Scientist: How can a binder cover exposed hydrophobic side chains while also satisfying the charges and backbone groups around them? That is the problem at this site on bacterial hydroxymethylbilane synthase, and the starting point is an 84-residue minibinder.

The target sequence: MAKVYKVGTRSSPLALKQVEEVLNALRQFYPAIRVQVVCLDTYGDRDKRIPISDIEGSDFFTREIDEALLRGEIDFGVHSAKDLPDSLRKGLIMAAITKGLEPHDVLISKRGLRLNELPRGAKIGTSSRRRKEGLKGFRPDLNVVDIRGNIGERLTKLDSSDMDGIVTAGCALFRLGLESRITQIILFEIIEPHPLQGALAIVARKEDTNLIKVLSILDSRGKVSI

The starting binder: PPPPALTFLGVTLPLNRAFTREDARAIRRAIARLGLTEEEAFRRHDELEADAKRNYPDNSRAMWLVALVGDVILEYFARKRAAQ

In silico complex, binder last:
Amino acid sequence: MAKVYKVGTRSSPLALKQVEEVLNALRQFYPAIRVQVVCLDTYGDRDKRIPISDIEGSDFFTREIDEALLRGEIDFGVHSAKDLPDSLRKGLIMAAITKGLEPHDVLISKRGLRLNELPRGAKIGTSSRRRKEGLKGFRPDLNVVDIRGNIGERLTKLDSSDMDGIVTAGCALFRLGLESRITQIILFEIIEPHPLQGALAIVARKEDTNLIKVLSILDSRGKVSI
Amino acid sequence: PPPPALTFLGVTLPLNRAFTREDARAIRRAIARLGLTEEEAFRRHDELEADAKRNYPDNSRAMWLVALVGDVILEYFARKRAAQ
Repeated sequence: MAKVYKVGTRSSPLALKQVEEVLNALRQFYPAIRVQVVCLDTYGDRDKRIPISDIEGSDFFTREIDEALLRGEIDFGVHSAKDLPDSLRKGLIMAAITKGLEPHDVLISKRGLRLNELPRGAKIGTSSRRRKEGLKGFRPDLNVVDIRGNIGERLTKLDSSDMDGIVTAGCALFRLGLESRITQIILFEIIEPHPLQGALAIVARKEDTNLIKVLSILDSRGKVSI
Repeated sequence: PPPPALTFLGVTLPLNRAFTREDARAIRRAIARLGLTEEEAFRRHDELEADAKRNYPDNSRAMWLVALVGDVILEYFARKRAAQ
């Protein structure tokens, strides 16, 4: 009851907001729960040649959290659910996948132009093949280019370059309090979102059965009344 | 009691689930059924925003839904103009 659980995360603003979201939800059911946040990317910054800013699809940070879990340095990790591999490392379990409430992709355009208003050949940044394919299906003339970095870095690149806009997950903007930057919420008919976009995944050690029970209150998967 | 929700043109938008294709379709059908102009639809959207702020103050999910409805209205009328 007095145990202080440790949650592992990156120190990025988005990752911290995702942890805060999980903790706020847990406290609705367990108001006395004690959780300490452990930032792991200070350990992952040892390779300064490669920015750990390409968060989506990177296995490097998932590996860091998995190792910290197995070493007992943290008790659970919080991830964007869409970023996890199909199978977890031996000894780990997916204790919960939260309900994804904000699955839409969004356009942030420098001049406030919506997708159908963009000039011919407009330069739009995204790193996702899914988003590139949706954008090209809607406006084949768009010059869709890769953009890397966390959301703040991507916004800086938009603001300081000849790029006309970026397309990214709306839930990220909302979690960061940056919804005023959104020019257009992109309807599913234009870009079909990843099925897990907006959902958070909570990973713990398989043997921590009491903690798994606590975390499972947030799980949205397959709950059926018996 | 019923879950927290917003209502736009008779379409119920619960705060506890994602906005769906069917929600967008229902909103478009309601605009068409009522014969609303773009100005009239945005006047109703202003009412939705006011209701969301009144009933769910400081609720980020409610404001997210308000924004989604606004984009459905914009895309509906942009598409209608393009078809003329």

Colleague: All the structures and outcomes here come from computation, not from experiment. Each variant is compared with the working design, meaning the best so far.

Scientist: Take W64Q with L74D, both in the binder's third helix. W64 hydrogen-bonds to target E102 and lies against G170, F174, I182 and I185, while L74 touches target R114. Is the variant predicted to hold on as well as before?

Colleague: No, far less well, and no reliable bound arrangement emerges. Losing hydrophobic contact is a likely cause, though the two swaps cannot be separated.

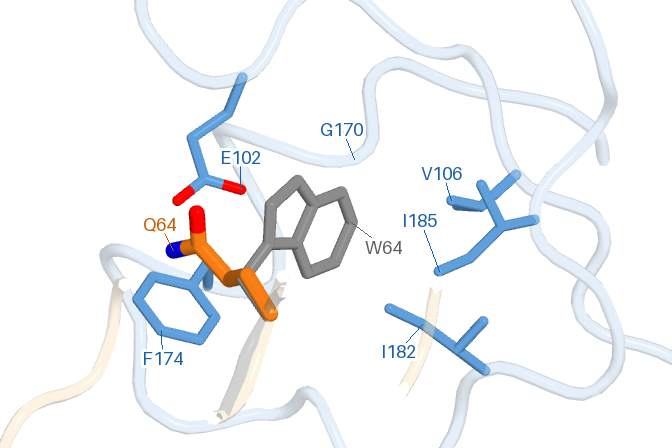
W64Q is overlaid on the earlier pose, with the old side chain gray, the new one orange, and target residues including E102, F174 and I185 blue. These views use one predicted model apiece and draw its polar contacts as dashes; the description keeps to bonds found in a majority of the models.

Scientist: In the first helix, R21 touches target F188, hydrogen-bonds to its backbone and forms a salt bridge with E192. Is R21F computed to be worse at binding?

Colleague: Yes, worse, and its placement is uncertain. Phenylalanine's ring cannot make that hydrogen bond, which may matter here.

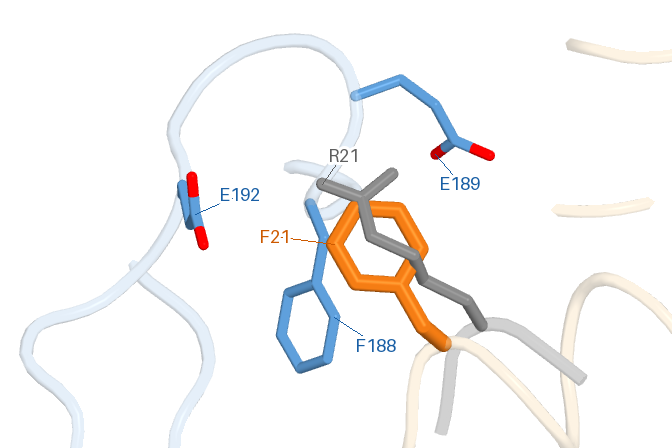
R21F is shown with target F188, E189 and E192.

Scientist: F19, in a binder loop, rests on target H104. Is F19L expected to be a stronger binder?

Colleague: No, about equivalent, so F19 stays. Leucine reaches H104 through a backbone hydrogen bond, and gains and losses elsewhere may cancel out.

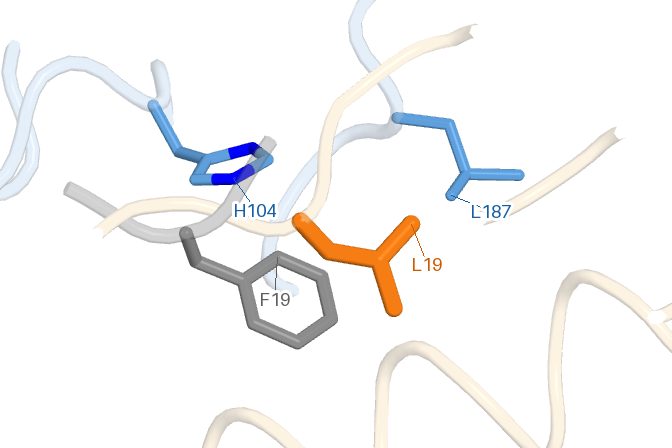
F19L appears beside target H104 and L187.

Scientist: R61, in the third helix, touches target L101, hydrogen-bonds to its backbone and pairs with the charge of E102. Does R61K hold on as well in the model?

Colleague: Yes, about as well, though it is not kept. Lysine only grazes L101, and binder D71 loses its salt bridge to target R114, so these charge pairs seem dispensable here.

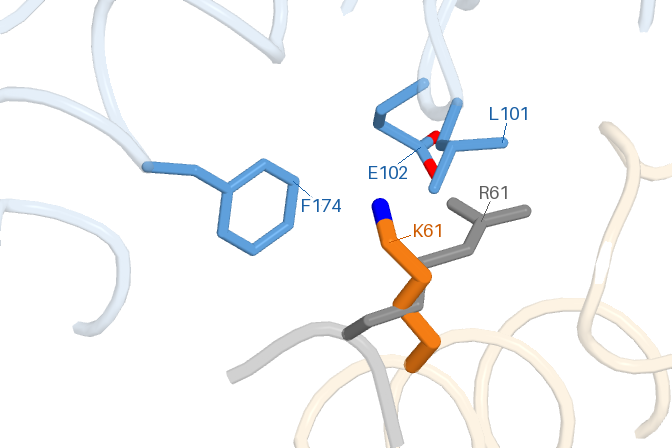
R61K is drawn with target L101, E102 and F174.

Scientist: W64F alone changes the ring that spans the target's hydrophobic patch and bonds to E102. Is predicted binding worse?

Colleague: No, they're comparable, and W64 stays. Phenylalanine still meets target E102, F174 and I185, suggesting that a hydrophobic ring matters more than the hydrogen bond.

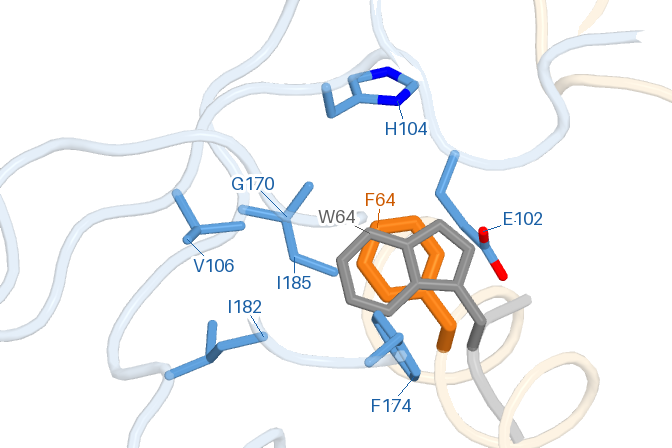
W64F sits among target residues including E102, F174 and I185.

Scientist: Binder loop residue N16 only brushes target K99 and L101. Is N16Y modelled as a stronger binder?

Colleague: No, equivalent, and it is left out. Tyrosine makes the same faint contact, so this position is probably too peripheral to contribute.

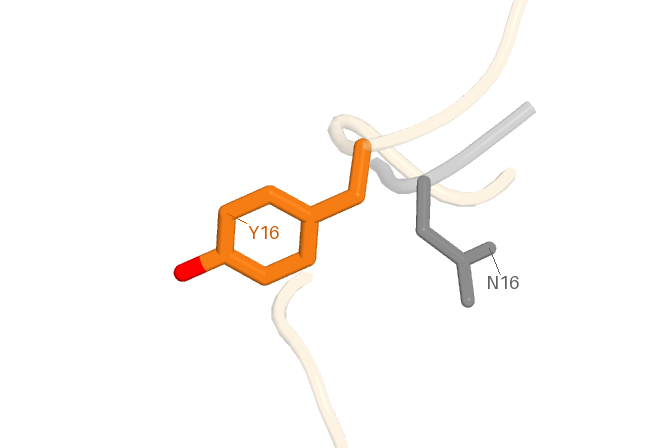
N16Y is shown with no target residue near enough to draw.

Scientist: F19N with W64D replaces the rings on target H104 and on the patch around F174. Is the grip expected to be as good?

Colleague: No, far poorer, with no dependable model of the complex. Burying aspartate in a hydrophobic patch beside acidic target E102 is plausibly costly, but F19N may contribute.

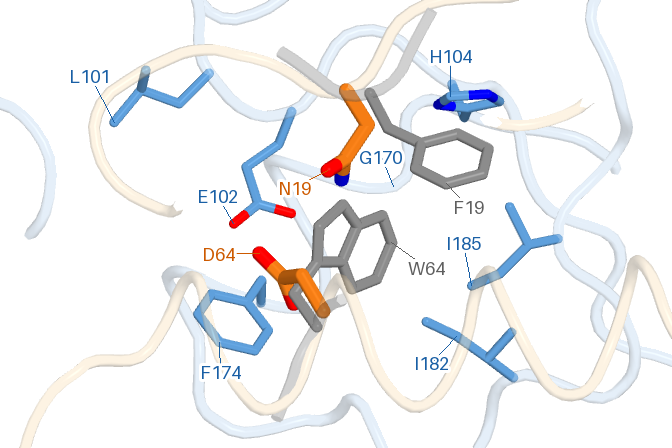
W64D and F19N are laid onto the earlier pose near target E102, H104 and F174.

Scientist: R21D reverses the charge of the arginine that meets target F188 and E192. Is it predicted to bind worse?

Colleague: No, about the same, so R21 remains. Aspartate hydrogen-bonds to the backbones of target F188 and E189, and binder R79 gains a salt bridge to E189, perhaps offsetting repulsion between the acids. Set beside R21F, this suggests that hydrogen bonding counts for more than positive charge.

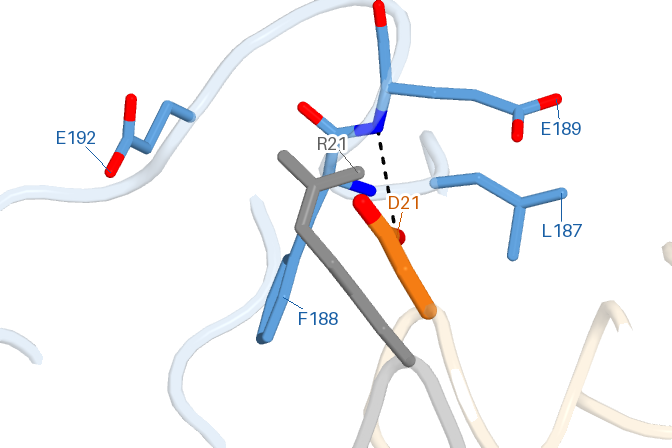
R21D appears with target L187, F188, E189 and E192.

Scientist: In the third helix, L68 lies against target H104 and I185, and L74 against target R114. Does L68D with L74Q give stronger computed binding?

Colleague: No, far weaker, and its contacts cannot be assigned reliably. A charge is expensive to take out of water, which could explain a penalty at 68, although L74Q is not ruled out.

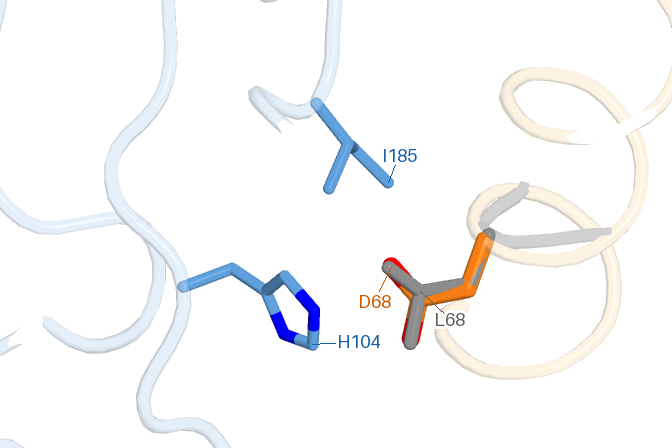
L68D is superimposed on the earlier pose beside target H104 and I185.

Scientist: R61N with L68K alters the contacts with target L101 and E102, and with H104 and I185. Should this variant hold on as well?

Colleague: No, it is predicted to hold far less well, without settling into a clear position. Asparagine may be too short, lysine may be too polar for leucine's place, or both.

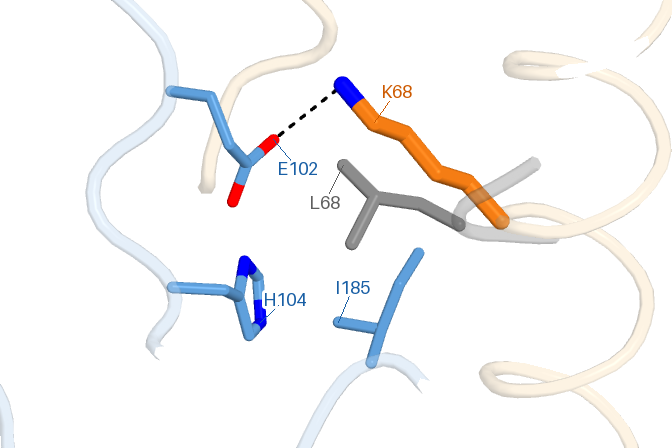
L68K is shown near target E102, H104 and I185.

Scientist: R21E with R61W replaces the arginines facing target F188 and E192, and L101 and E102. Is modelled binding worse?

Colleague: Yes, far worse, with no trustworthy geometry to explain it. Since aspartate is tolerated at 21, charge reversal alone is an unconvincing reason. Glutamate's extra length or tryptophan's bulk could be involved.

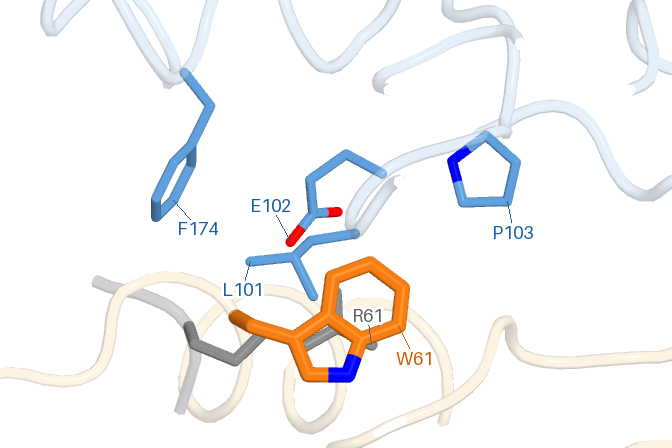
R61W is drawn beside target L101, E102, P103 and F174.

Scientist: What about R21I with L68E, changing the residues on target F188 and on H104 and I185? Is that expected to bind more strongly?

Colleague: No, far more weakly, and the bound arrangement is unresolved. Losing a hydrogen-bonding side chain at 21 and adding a charge at 68 could each hurt.

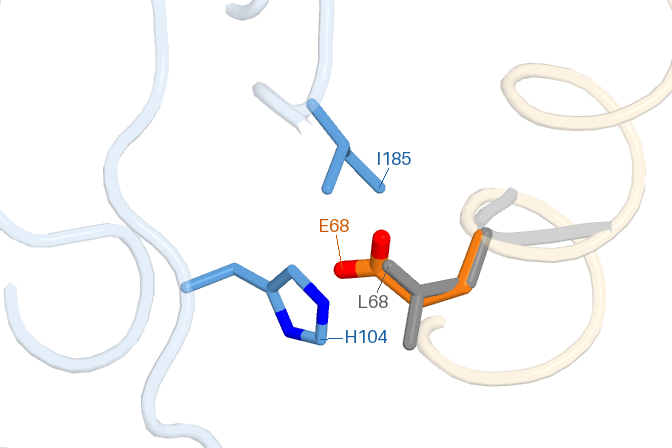
L68E is placed on the earlier pose with target H104 and I185.

Scientist: R61M removes the charge that pairs with target E102 and the group that bonds to L101. Is the predicted hold as good as before?

Colleague: Yes, about as good, so the starting binder remains the working design. Methionine lies against E102, and binder V72 replaces E75 on target L187. As with lysine, a long, flexible side chain seems sufficient.

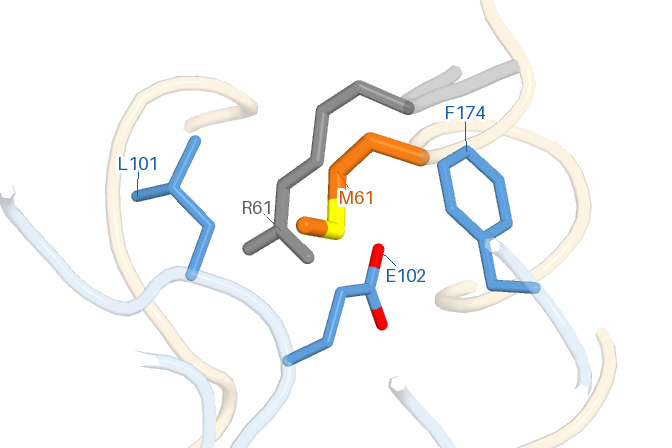
R61M appears with target L101, E102 and F174.

Scientist: A67, in the third helix, hardly reaches target I185. Is A67R computed to be worse at binding?

Colleague: No, it's far better, and it becomes the working design. Arginine hydrogen-bonds to the backbones of target E179 and I182 and rests against I182, while binder V72 gains contact with target L187. Its length probably brings hydrogen-bond donors to carbonyl oxygens that alanine leaves unused.

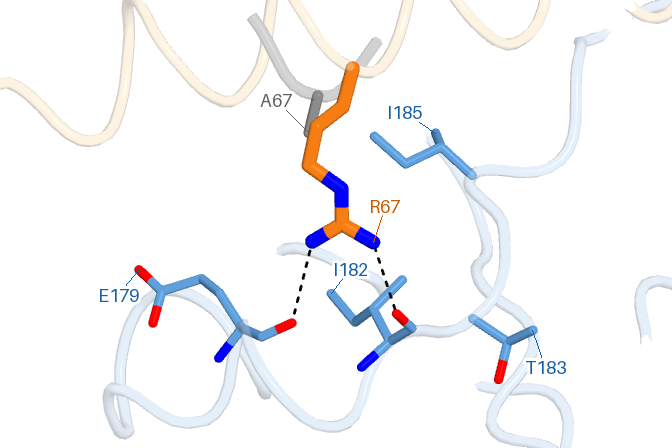
A67R is shown with target E179, I182, T183 and I185.

Scientist: With R67 in place, consider A18W, where the binder's loop alanine touches target L101 and P103. Is it a stronger binder in the model?

Colleague: No, far weaker. Tryptophan reaches target E102, P103 and F188, and binder F19 shifts from target H104 to L187. Binder D71 and E75 also lose their packing against target I185 and L187, respectively. The large ring appears to disturb the surrounding fit.

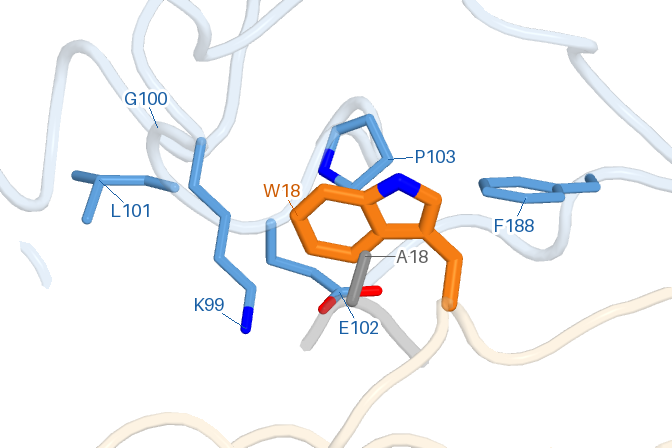
A18W is drawn among target residues including L101, E102, P103 and F188.

Scientist: F19L with L68Q changes both residues on target H104, with L68 also touching I185. Is the variant expected to hold on as well?

Colleague: No, far less well, and its position on the target is unclear. F19L alone is neutral in the starting binder, so suspicion falls on L68Q. Even an uncharged polar group may suit that spot poorly.

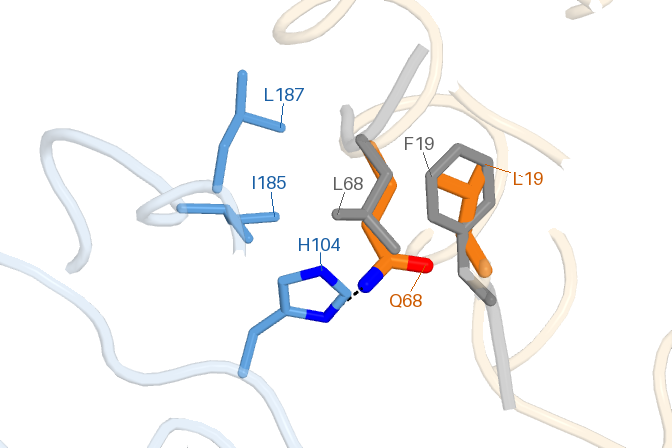
L68Q and F19L appear beside target H104, I185 and L187.

Scientist: R28, in the first helix, forms a salt bridge with target E189. D71, in the third, forms one with target R114, touches I185 and bonds to its backbone. Is R28A with D71E predicted to bind worse?

Colleague: No, it's better, and both swaps join the working design. A28 has no lasting target contact. E71 keeps aspartate's interactions and also lies along target Q184 and L187. Binder W64 gains contact with target E179, while binder L74 leaves R114. Glutamate's extra reach may improve the fit, but neither swap can be credited alone.

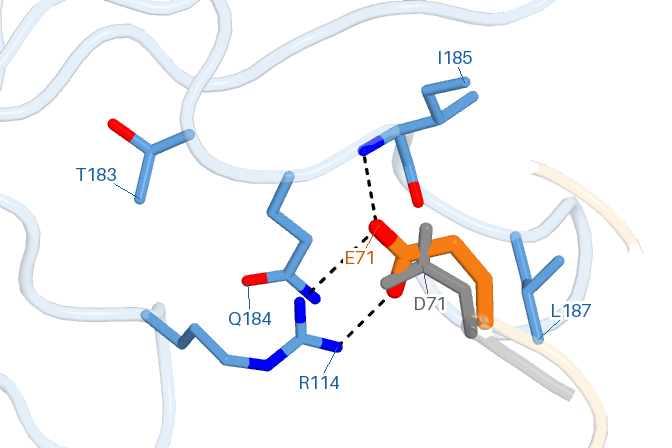
D71E is shown with target R114, Q184, I185 and L187.

Scientist: In this working design, R61 still bonds to the backbone of target L101 and pairs with E102. Does R61Q strengthen the computed binding?

Colleague: No, it's weaker, so R61 stays. Glutamine touches L101 without either polar interaction, and binder W64 loses contact with target E179. Lysine and methionine give up the same bonds without penalty in the starting binder, so glutamine's shorter nonpolar stretch or the changed background may be responsible.

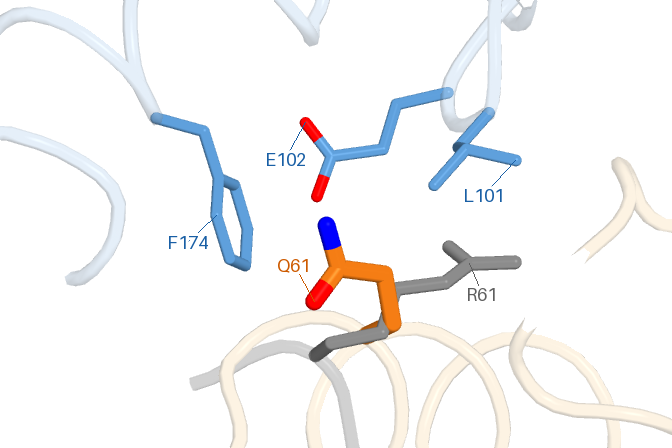
R61Q is drawn with target L101, E102 and F174.

Scientist: Which design comes out best overall?

Colleague: The one carrying R28A, A67R and D71E. It is predicted to bind far better than the start, with a confidently modelled interface.

Its sequence: PPPPALTFLGVTLPLNRAFTREDARAIARAIARLGLTEEEAFRRHDELEADAKRNYPDNSRAMWLVRLVGEVILEYFARKRAAQ

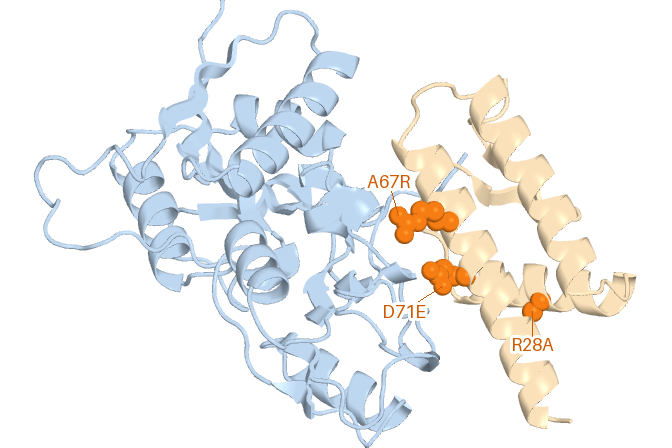
The whole final complex shows the target in pale blue and the binder in pale orange, with side chains that differ from the start as orange spheres.

Scientist: So what does this target want from a binder?

Colleague: The predictions favor a helix that combines hydrophobic contact with hydrogen bonds to the target's backbone. That means an aromatic ring at binder position 64, over target F174 and I185, and leucine at 68, against H104 and I185. Arginine at 67, reaching the backbone of target E179 and I182, gives the clearest gain. Glutamate at 71, facing target R114, is favored together with alanine at 28.

Around that core, they favor a long, flexible side chain at binder position 61, a hydrogen-bonding one such as arginine or aspartate at 21, phenylalanine or leucine at 19, and a small residue at 18. They argue against bulk at 18, phenylalanine at 21 and glutamine at 61. Polar or charged replacements at 64 and 68 also look best avoided, although that evidence comes entirely from paired swaps.